A Helical Minibinder Against an Actinomycete Sigma Factor

The surface covered by the binder lies across neighboring helices of an RNA polymerase sigma factor from Actinomycetes. It combines a hydrophobic patch of phenylalanine, tryptophan and valines with a border of polar and charged side chains. A 68-residue minibinder lays its first helix along the patch and its second over an acidic stretch beside it. All the complexes described here are modeled, and the binding outcomes are predictions drawn from them rather than measurements.

Target sequence: MSGDGRREGLLVVRCQLGERAAFQELVQIWHAPLWRYVRGMVGSPHLADDLAQDAWVAVVRGLPRLRQPERFAPWLFTIARRTVADHLRQAYQASVTSVQEANAVVDGLSQRRADHDAGGSRPQRAATSGA

Starting binder sequence: MSIEELIDEREREYRELAEAMAASMGPEDWERFLDRLERKFMRFIRWAGGSEDAEELRERFRRLIRRV

Folding the sequences together gives this model.
């Protein structure tokens, strides 16, 4: 076990025990790398700030359950990836809903002869059973 | 754990995060950080069913995370 990994693991244990100075130190070490990772996945610094904040909140809530303190770094970046993915999923869902709402308004207000042969058929999938 | 205990725990967690982050931010970023944190806290309050006291909890939270 490397000396840096052992020292970091001890810092994480101190955080798990509630030592506020330890958590401040952990944030000082990891905030910039975390922010850069998130920034690379989103196109806005303000969004990266917000999502990095979400990730840190998840860290505060989940850190007591981390059983291997030496694995903090990979665990942190897993949280970051999940945080960004959740955001992107929500943004996609909102965009799809807005287009569907706009299409419904247009269809209801104007019924033009604009039906063309659809470029591709929609495959019908059998309904899945069970859950 | 009671709803009130969950709210108190969440308030403490967010305050501790704010304290840890305060030295890392300029004034504009700090105000934005606090606004985001307050919104997250209020969303939790509404989820937990505490909306009757929500404004008092909001004001208390704002005082706790703001510093001179």
């Amino acid at each position: 076990m490397s000396g840096d990994g052992r020292r970091e693991g001890l810092l994480v244990v101190r955080c798990q025990l509630g030592e506020r100075a330890a958590f401040q130190e952990l944030v000082q070490i990891w905030h910039a790398p975390l922010w850069r990772y998130v920034r690379g996945m989103v196109g806005s610094p303000h969004l990266a700030d917000d999502l990095a904040q979400d990730a840190w909140v998840a860290v505060v809530r989940g850190l007591p359950r981390l059983r291997q303190p030496e694995r903090f770094a990979p665990w942190l970046f897993t949280i970051a990836r999940r945080t960004v993915a959740d955001h992107l999923r929500q943004a996609y869902q909102a965009s799809v809903t807005s287009v569907q709402e706009a299409n419904a308004v247009v269809d209801g207000l104007s019924q033009r002869r604009a039906d063309h042969d659809a470029g591709g058929s929609r495959p019908q999938r059998a309904a899945t059973s069970g859950a | 754990m009671s709803i009130e205990e969950l709210i108190d725990e969440r308030e403490r967690e967010y305050r501790e995060l704010a304290e840890a982050m305060a030295a890392s931010m300029g004034p504009e970023d700090w105000e934005r950080f606090l606004d985001r944190l307050e919104r997250k806290f209020m969303r939790f309050i509404r989820w937990a069913g505490g909306s009757e006291d929500a404004e008092e909890l909001r004001e208390r939270f704002r005082r706790l995370i703001r510093r001179v």

Each mutant is made from the baseline, the best design up to that point, and is compared with it. Mutations are always in the binder.

1. When introduced into this binder, Phe33 to Leu is predicted to impair binding. On the second helix, Phe33 rests against target Gln53, with a backbone hydrogen bond joining the pair. The mutant cannot be placed reliably on the target, so its contacts are unknown, but leucine may offer too little surface to replace the ring.

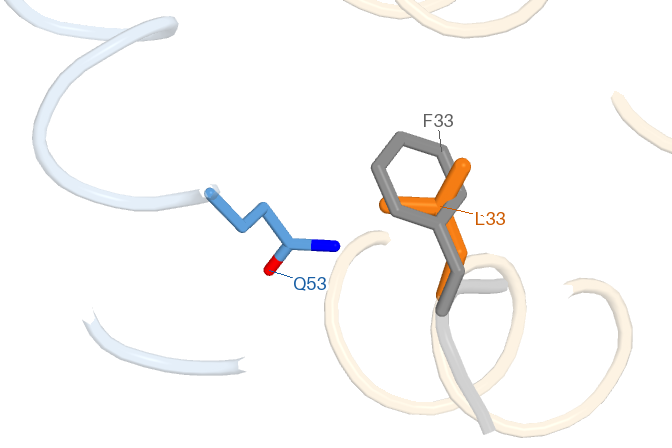
Phe33 to Leu, overlaid on the baseline pose near target Gln53, with the old side chain gray, the new one orange and target residues blue. Only one of the repeated predictions is pictured each time, with dashes for its possible hydrogen bonds; a bond that most other predictions lack is treated as absent in the text.

2. For binding to the target, Ala20 to Phe together with Met21 to Leu is predicted to be harmful. In the baseline's first helix, Ala20 lies against target Phe23 and Gln24, and Met21 against target Val27 and His31. No dependable pose emerges for the mutant. A ring may overfill the space alanine occupies, although either mutation could be responsible.

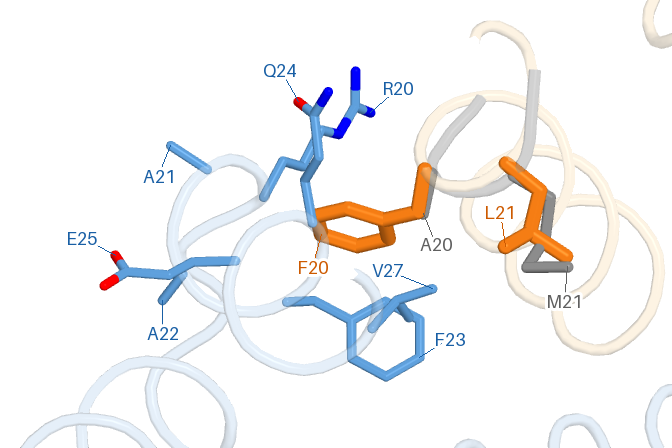
Ala20 to Phe and Met21 to Leu, overlaid on the baseline pose near target Phe23, Gln24 and Val27.

3. Applied to the baseline, Arg10 to Leu with Trp47 to Glu is computed to disfavor binding. Arg10, on the first helix, lies against target Arg61 despite their shared positive charge, while Trp47, on the second, has no lasting target contact. The mutant's placement is uncertain, and the two effects cannot be separated.

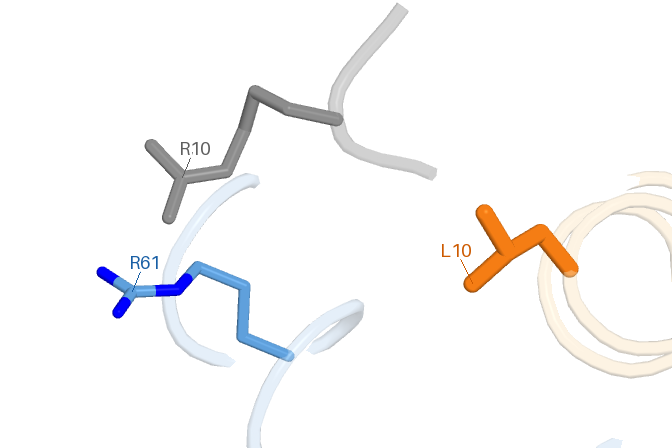
Arg10 to Leu, overlaid on the baseline pose near target Arg61.

4. In this binder, Leu17 to Met is expected to impair binding. Leu17 projects from the first helix into the hydrophobic patch of target Phe23, Trp56 and Val57, and the mutant has no well-defined pose. Methionine is also nonpolar, so the result suggests a preference for leucine's compact, branched shape.

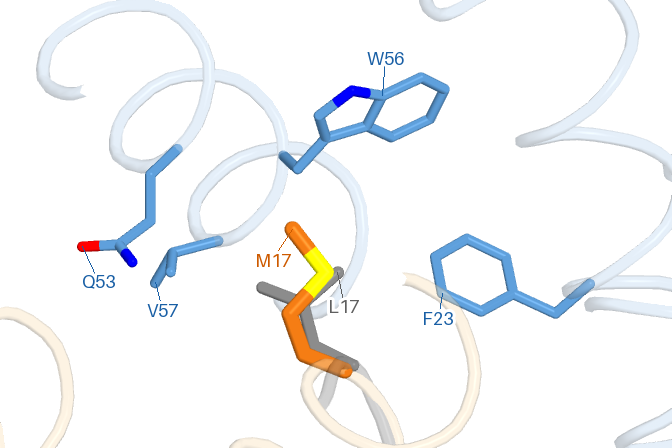
Leu17 to Met, overlaid on the baseline pose near target Phe23, Trp56 and Val57.

5. For binding, Arg10 to Leu paired with Ala48 to Leu is predicted to be harmful. The baseline's Arg10 meets target Arg61, whereas Ala48, on the second helix, holds no steady contact. Again the mutant cannot be positioned with confidence. The mutation it shares with mutant 3 casts suspicion on Leu10 without isolating it.

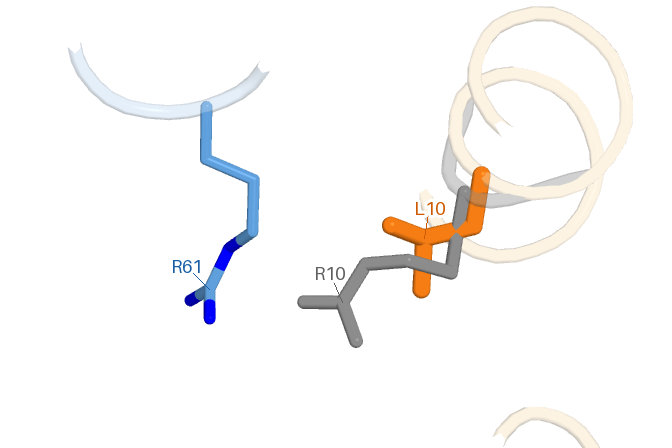
Arg10 to Leu, superimposed on the baseline pose beside target Arg61.

6. Applied to the baseline, Phe33 to Trp is predicted to favor binding strongly. Tryptophan keeps both the packing and the backbone hydrogen bond with target Gln53, and binder Met21 now reaches target Trp56. The broader ring plausibly covers the glutamine better and settles the neighboring interface, consistent with the decline seen with the smaller leucine. This mutant becomes the baseline.

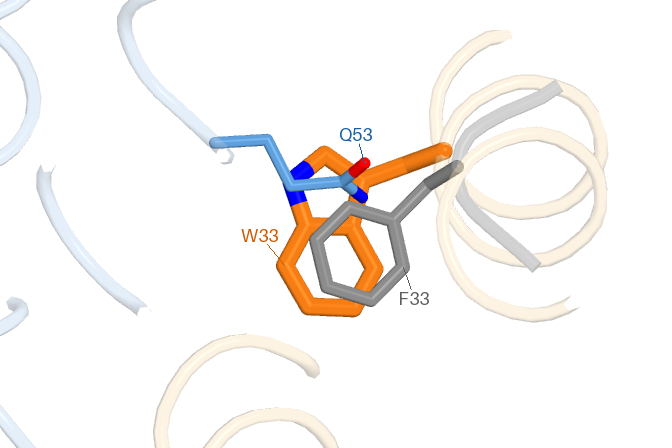
Phe33 to Trp, with target Gln53.

7. When introduced together, Ser24 to Ile and Ala48 to Leu are predicted to improve binding. On the first helix, Ser24 only grazes target Val27, Gln28 and His31, while the larger, nonpolar isoleucine packs against Gln28 and His31. Position 48 still has no steady contact, and binder Met21 leaves target Trp56. The new packing is a plausible explanation, but an indirect contribution from Leu48 cannot be excluded. Both mutations are carried into the new baseline.

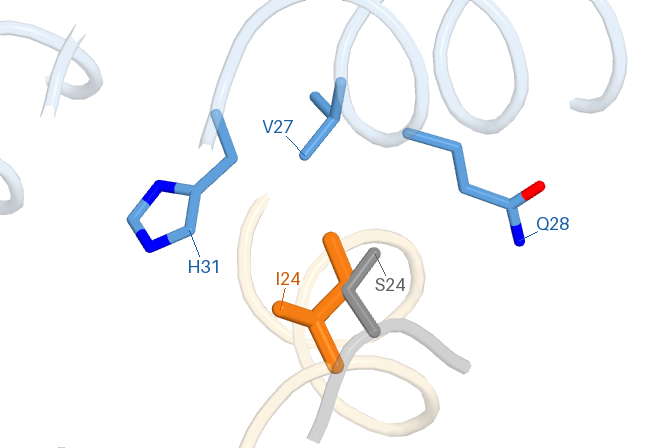
Ser24 to Ile, with target Val27, Gln28 and His31.

8. For binding to the target, Arg10 to Leu alone is computed to be very harmful. Leucine removes the like-charge pairing with target Arg61 but scarcely reaches that residue. Arginines can stack through their flat guanidinium groups, and such close contact may be worth more here than relief from repulsion.

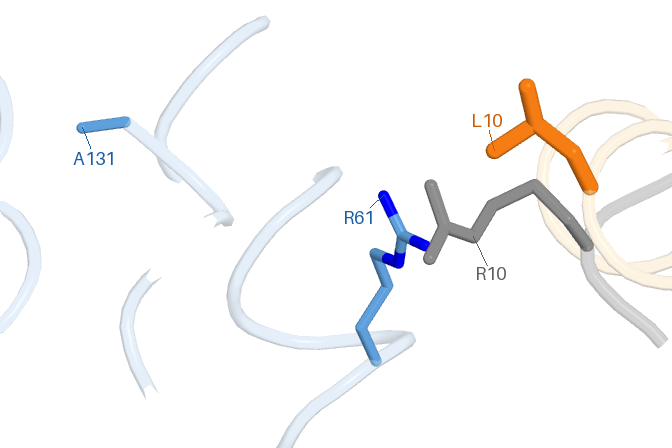
Arg10 to Leu, with target Arg61 and Ala131.

9. Applied to the baseline, Asp35 to Glu with Phe44 to Ile is expected to disfavor binding. Both positions are on the second helix, and neither touches the target consistently before or after mutation. The interface contacts do not explain the loss.

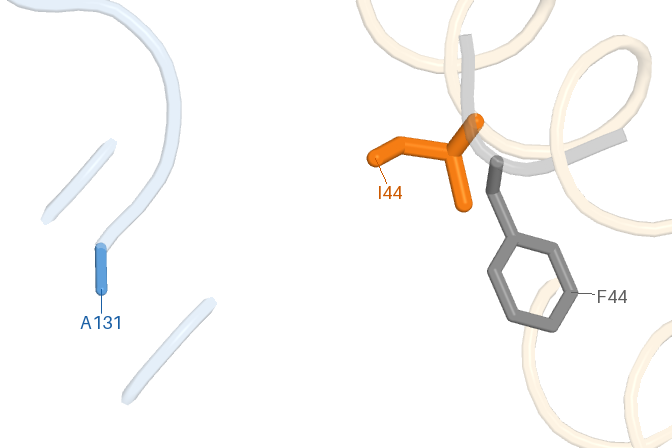
Phe44 to Ile, with target Ala131.

10. When introduced into this binder, Glu16 to Leu has essentially no effect on predicted binding. Glu16, on the first helix, merely brushes target Arg20 and Phe23. Leucine packs against both, but binder Leu17 loses its contact with target Val60, so the gain and loss may cancel. The baseline keeps Glu16.

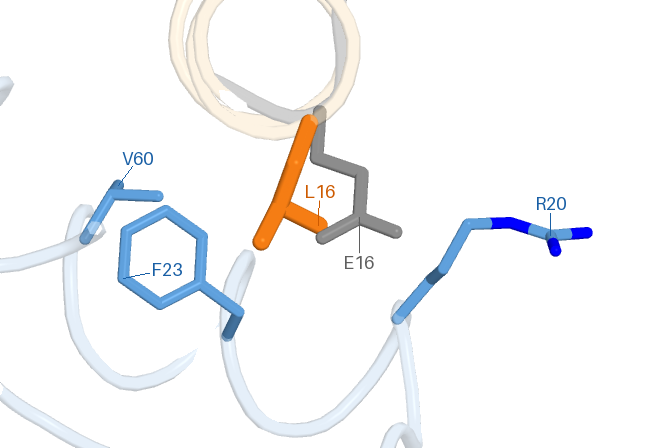
Glu16 to Leu, with target Arg20, Phe23 and Val60.

11. For binding, Ala20 to Leu is predicted to be very harmful. Alanine now nestles against target Phe23, Gln24 and Val27, of which leucine retains only Phe23. The binder shifts, and its Leu17 loses contact with Phe23. The larger side chain appears to wedge the helices apart, as phenylalanine may have done in mutant 2.

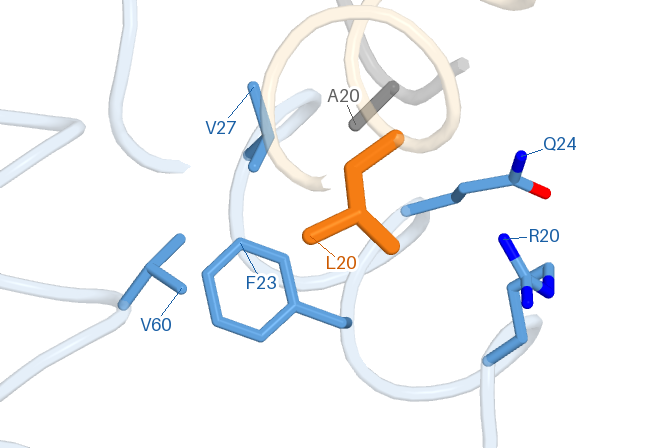
Ala20 to Leu, with target Phe23, Gln24 and Val27.

12. Applied to the baseline, Trp33 to Asn with Lys40 to His is computed to disfavor binding strongly. Asn33 preserves the contacts with target Gln53. Further along the second helix, His40 still meets target Val57 but replaces lysine's salt bridge to target Asp54 with a hydrogen bond. The pose shifts, and binder Leu37 leaves Gln53. Lost aromatic bulk, lost positive charge or both could account for the decline.

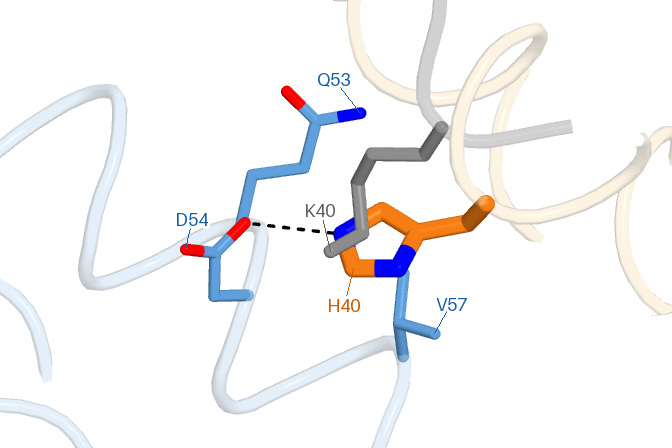
Lys40 to His, with target Gln53, Asp54 and Val57.

13. In this binder, Phe44 to Thr is predicted to impair binding. Neither side chain makes a persistent target contact, so any explanation is indirect. The ring may support the binder's own helical packing in a way that threonine, or isoleucine earlier, cannot.

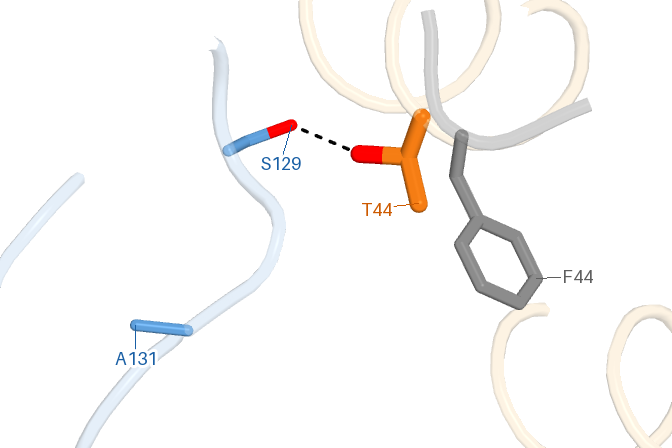
Phe44 to Thr, with target Ser129 and Ala131.

14. For binding to the target, Ala20 to Gly with Lys40 to Glu is expected to be harmful. Glycine only skims target Phe23, Gln24 and Val27, where alanine's methyl group packs. Glutamate turns the salt bridge with target Asp54 into a meeting of negative charges and gives up the contact with target Val57. Either mutation could explain the result.

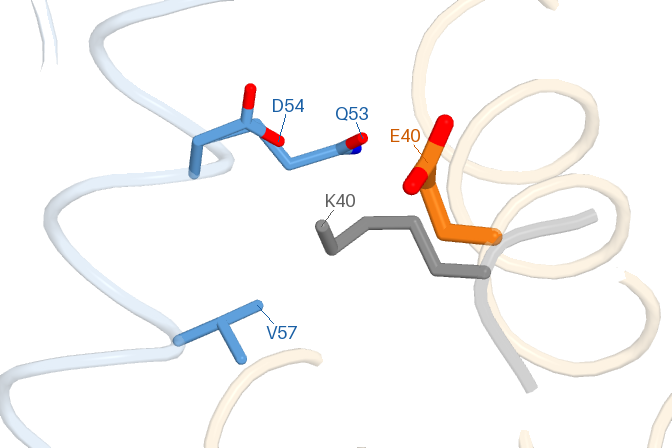
Lys40 to Glu, with target Gln53, Asp54 and Val57.

15. Applied to the baseline, Arg10 to Tyr is predicted to disfavor binding strongly. Tyrosine packs against target Arg61 as arginine does, and without the like charge, so the contacts do not explain the loss. Touching Arg61 is evidently not enough, and arginine's particular geometry or its role within the binder may matter.

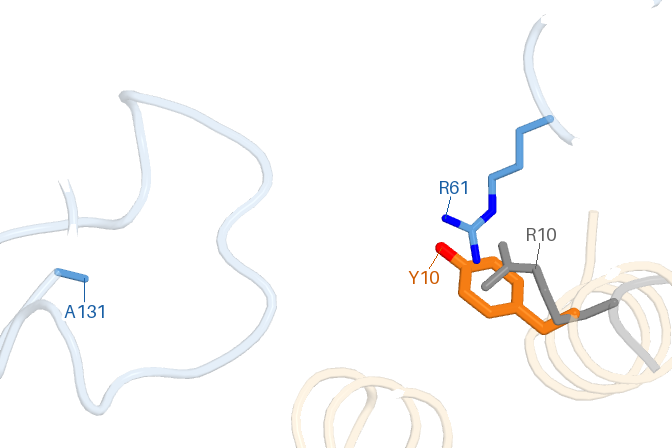
Arg10 to Tyr, with target Arg61 and Ala131.

16. When introduced into this binder, Phe44 to Leu is computed to impair binding. Position 44 remains without a steady target contact, and the decline comes even though binder Met21 regains target Trp56. A structural role for the ring would fit this result along with those for isoleucine and threonine.

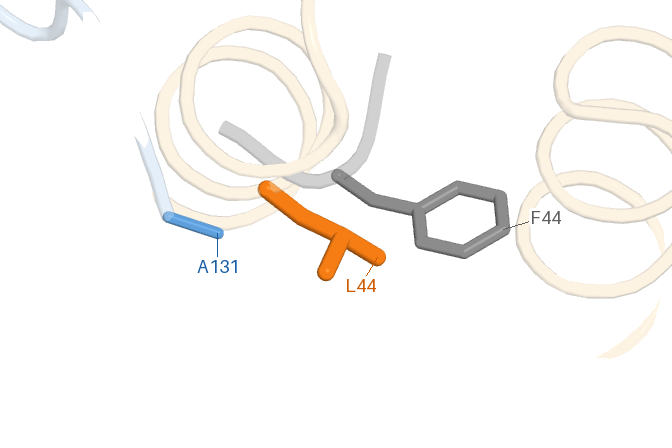
Phe44 to Leu, with target Ala131.

17. For binding, Ile24 to Leu with Arg32 to Tyr is predicted to be very harmful. In the baseline, Ile24 packs against target Gln28 and His31, while Arg32, on the second helix, lies against target His46 and forms a salt bridge with target Asp50. No trustworthy pose is found for the mutant. Tyrosine cannot supply that salt bridge, but the altered branching at position 24 may also contribute.

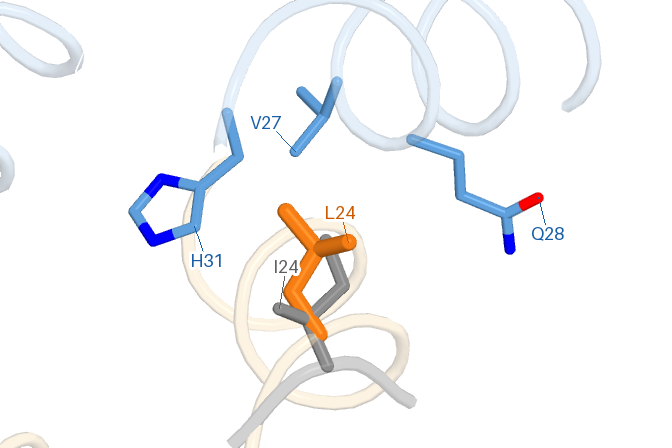
Ile24 to Leu, overlaid on the baseline pose near target Val27, Gln28 and His31.

18. Applied to the baseline, Met21 to Leu is expected to disfavor binding strongly. Methionine reaches target His31, whereas leucine meets target Val27 instead. On the second helix, binder Trp33 trades its backbone hydrogen bond with target Gln53 for a different hydrogen bond to that residue, and binder Leu37 loses Gln53. Methionine's long, flexible chain may be what lets both helices seat together.

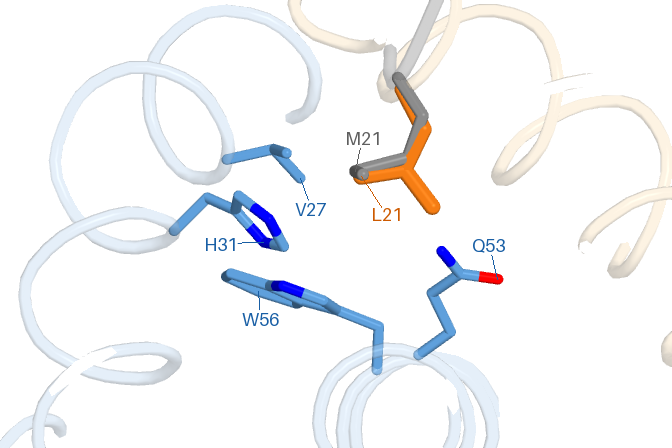
Met21 to Leu, with target Val27, His31, Gln53 and Trp56.

19. When introduced together, Arg10 to Asp and Phe44 to Leu are predicted to impair binding severely. Asp10 replaces the like-charge pairing with a salt bridge to target Arg61, and Leu44 has no lasting target contact. Leu44 alone gives a milder decline, so aspartate probably adds to the loss despite its complementary charge.

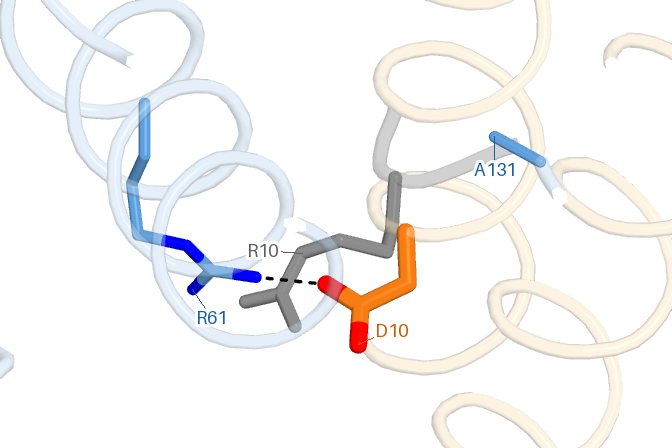
Arg10 to Asp, with target Arg61 and Ala131.

The best design overall is mutant 7, which carries Ser24 to Ile, Phe33 to Trp and Ala48 to Leu. Its interface is modeled with confidence, and it is predicted to bind far better than the starting design.

Final binder sequence: MSIEELIDEREREYRELAEAMAAIMGPEDWERWLDRLERKFMRFIRWLGGSEDAEELRERFRRLIRRV

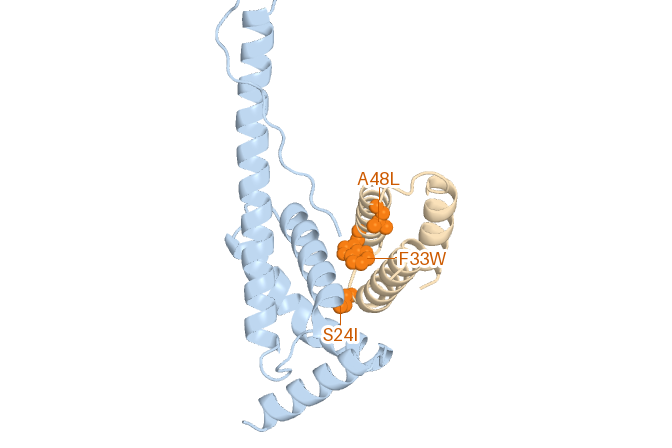
The final complex, with the target pale blue, the binder pale orange and the side chains that differ from the start shown as orange spheres.

On the first helix, the predictions favor closely fitted nonpolar side chains: branched Leu17 in the patch of target Phe23, Trp56, Val57 and Val60, small Ala20 against target Phe23, Gln24 and Val27, and flexible Met21 at target His31. Ile24 extends the packing over target Gln28 and His31, although its benefit is seen only alongside Leu48. Binder Glu13 and Tyr14 also cover the patch's valines, and Glu19 pairs with target Arg20, but these positions are untested.

On the second helix, the predictions favor a large aromatic residue at position 33, with tryptophan the best tried, joining Leu37 against target Gln53. The best design meets target Asp50 and Asp54 with the positive charges of Arg32, Arg36 and Lys40, though none of these is mutated alone. The modeled outcomes argue against bulk at position 20, exchanging leucine and methionine at 17 or 21, and removing the ring of Phe44, despite its lack of steady target contact. They also favor keeping Arg10 beside target Arg61, where every replacement tried fares worse, even the one that forms a salt bridge.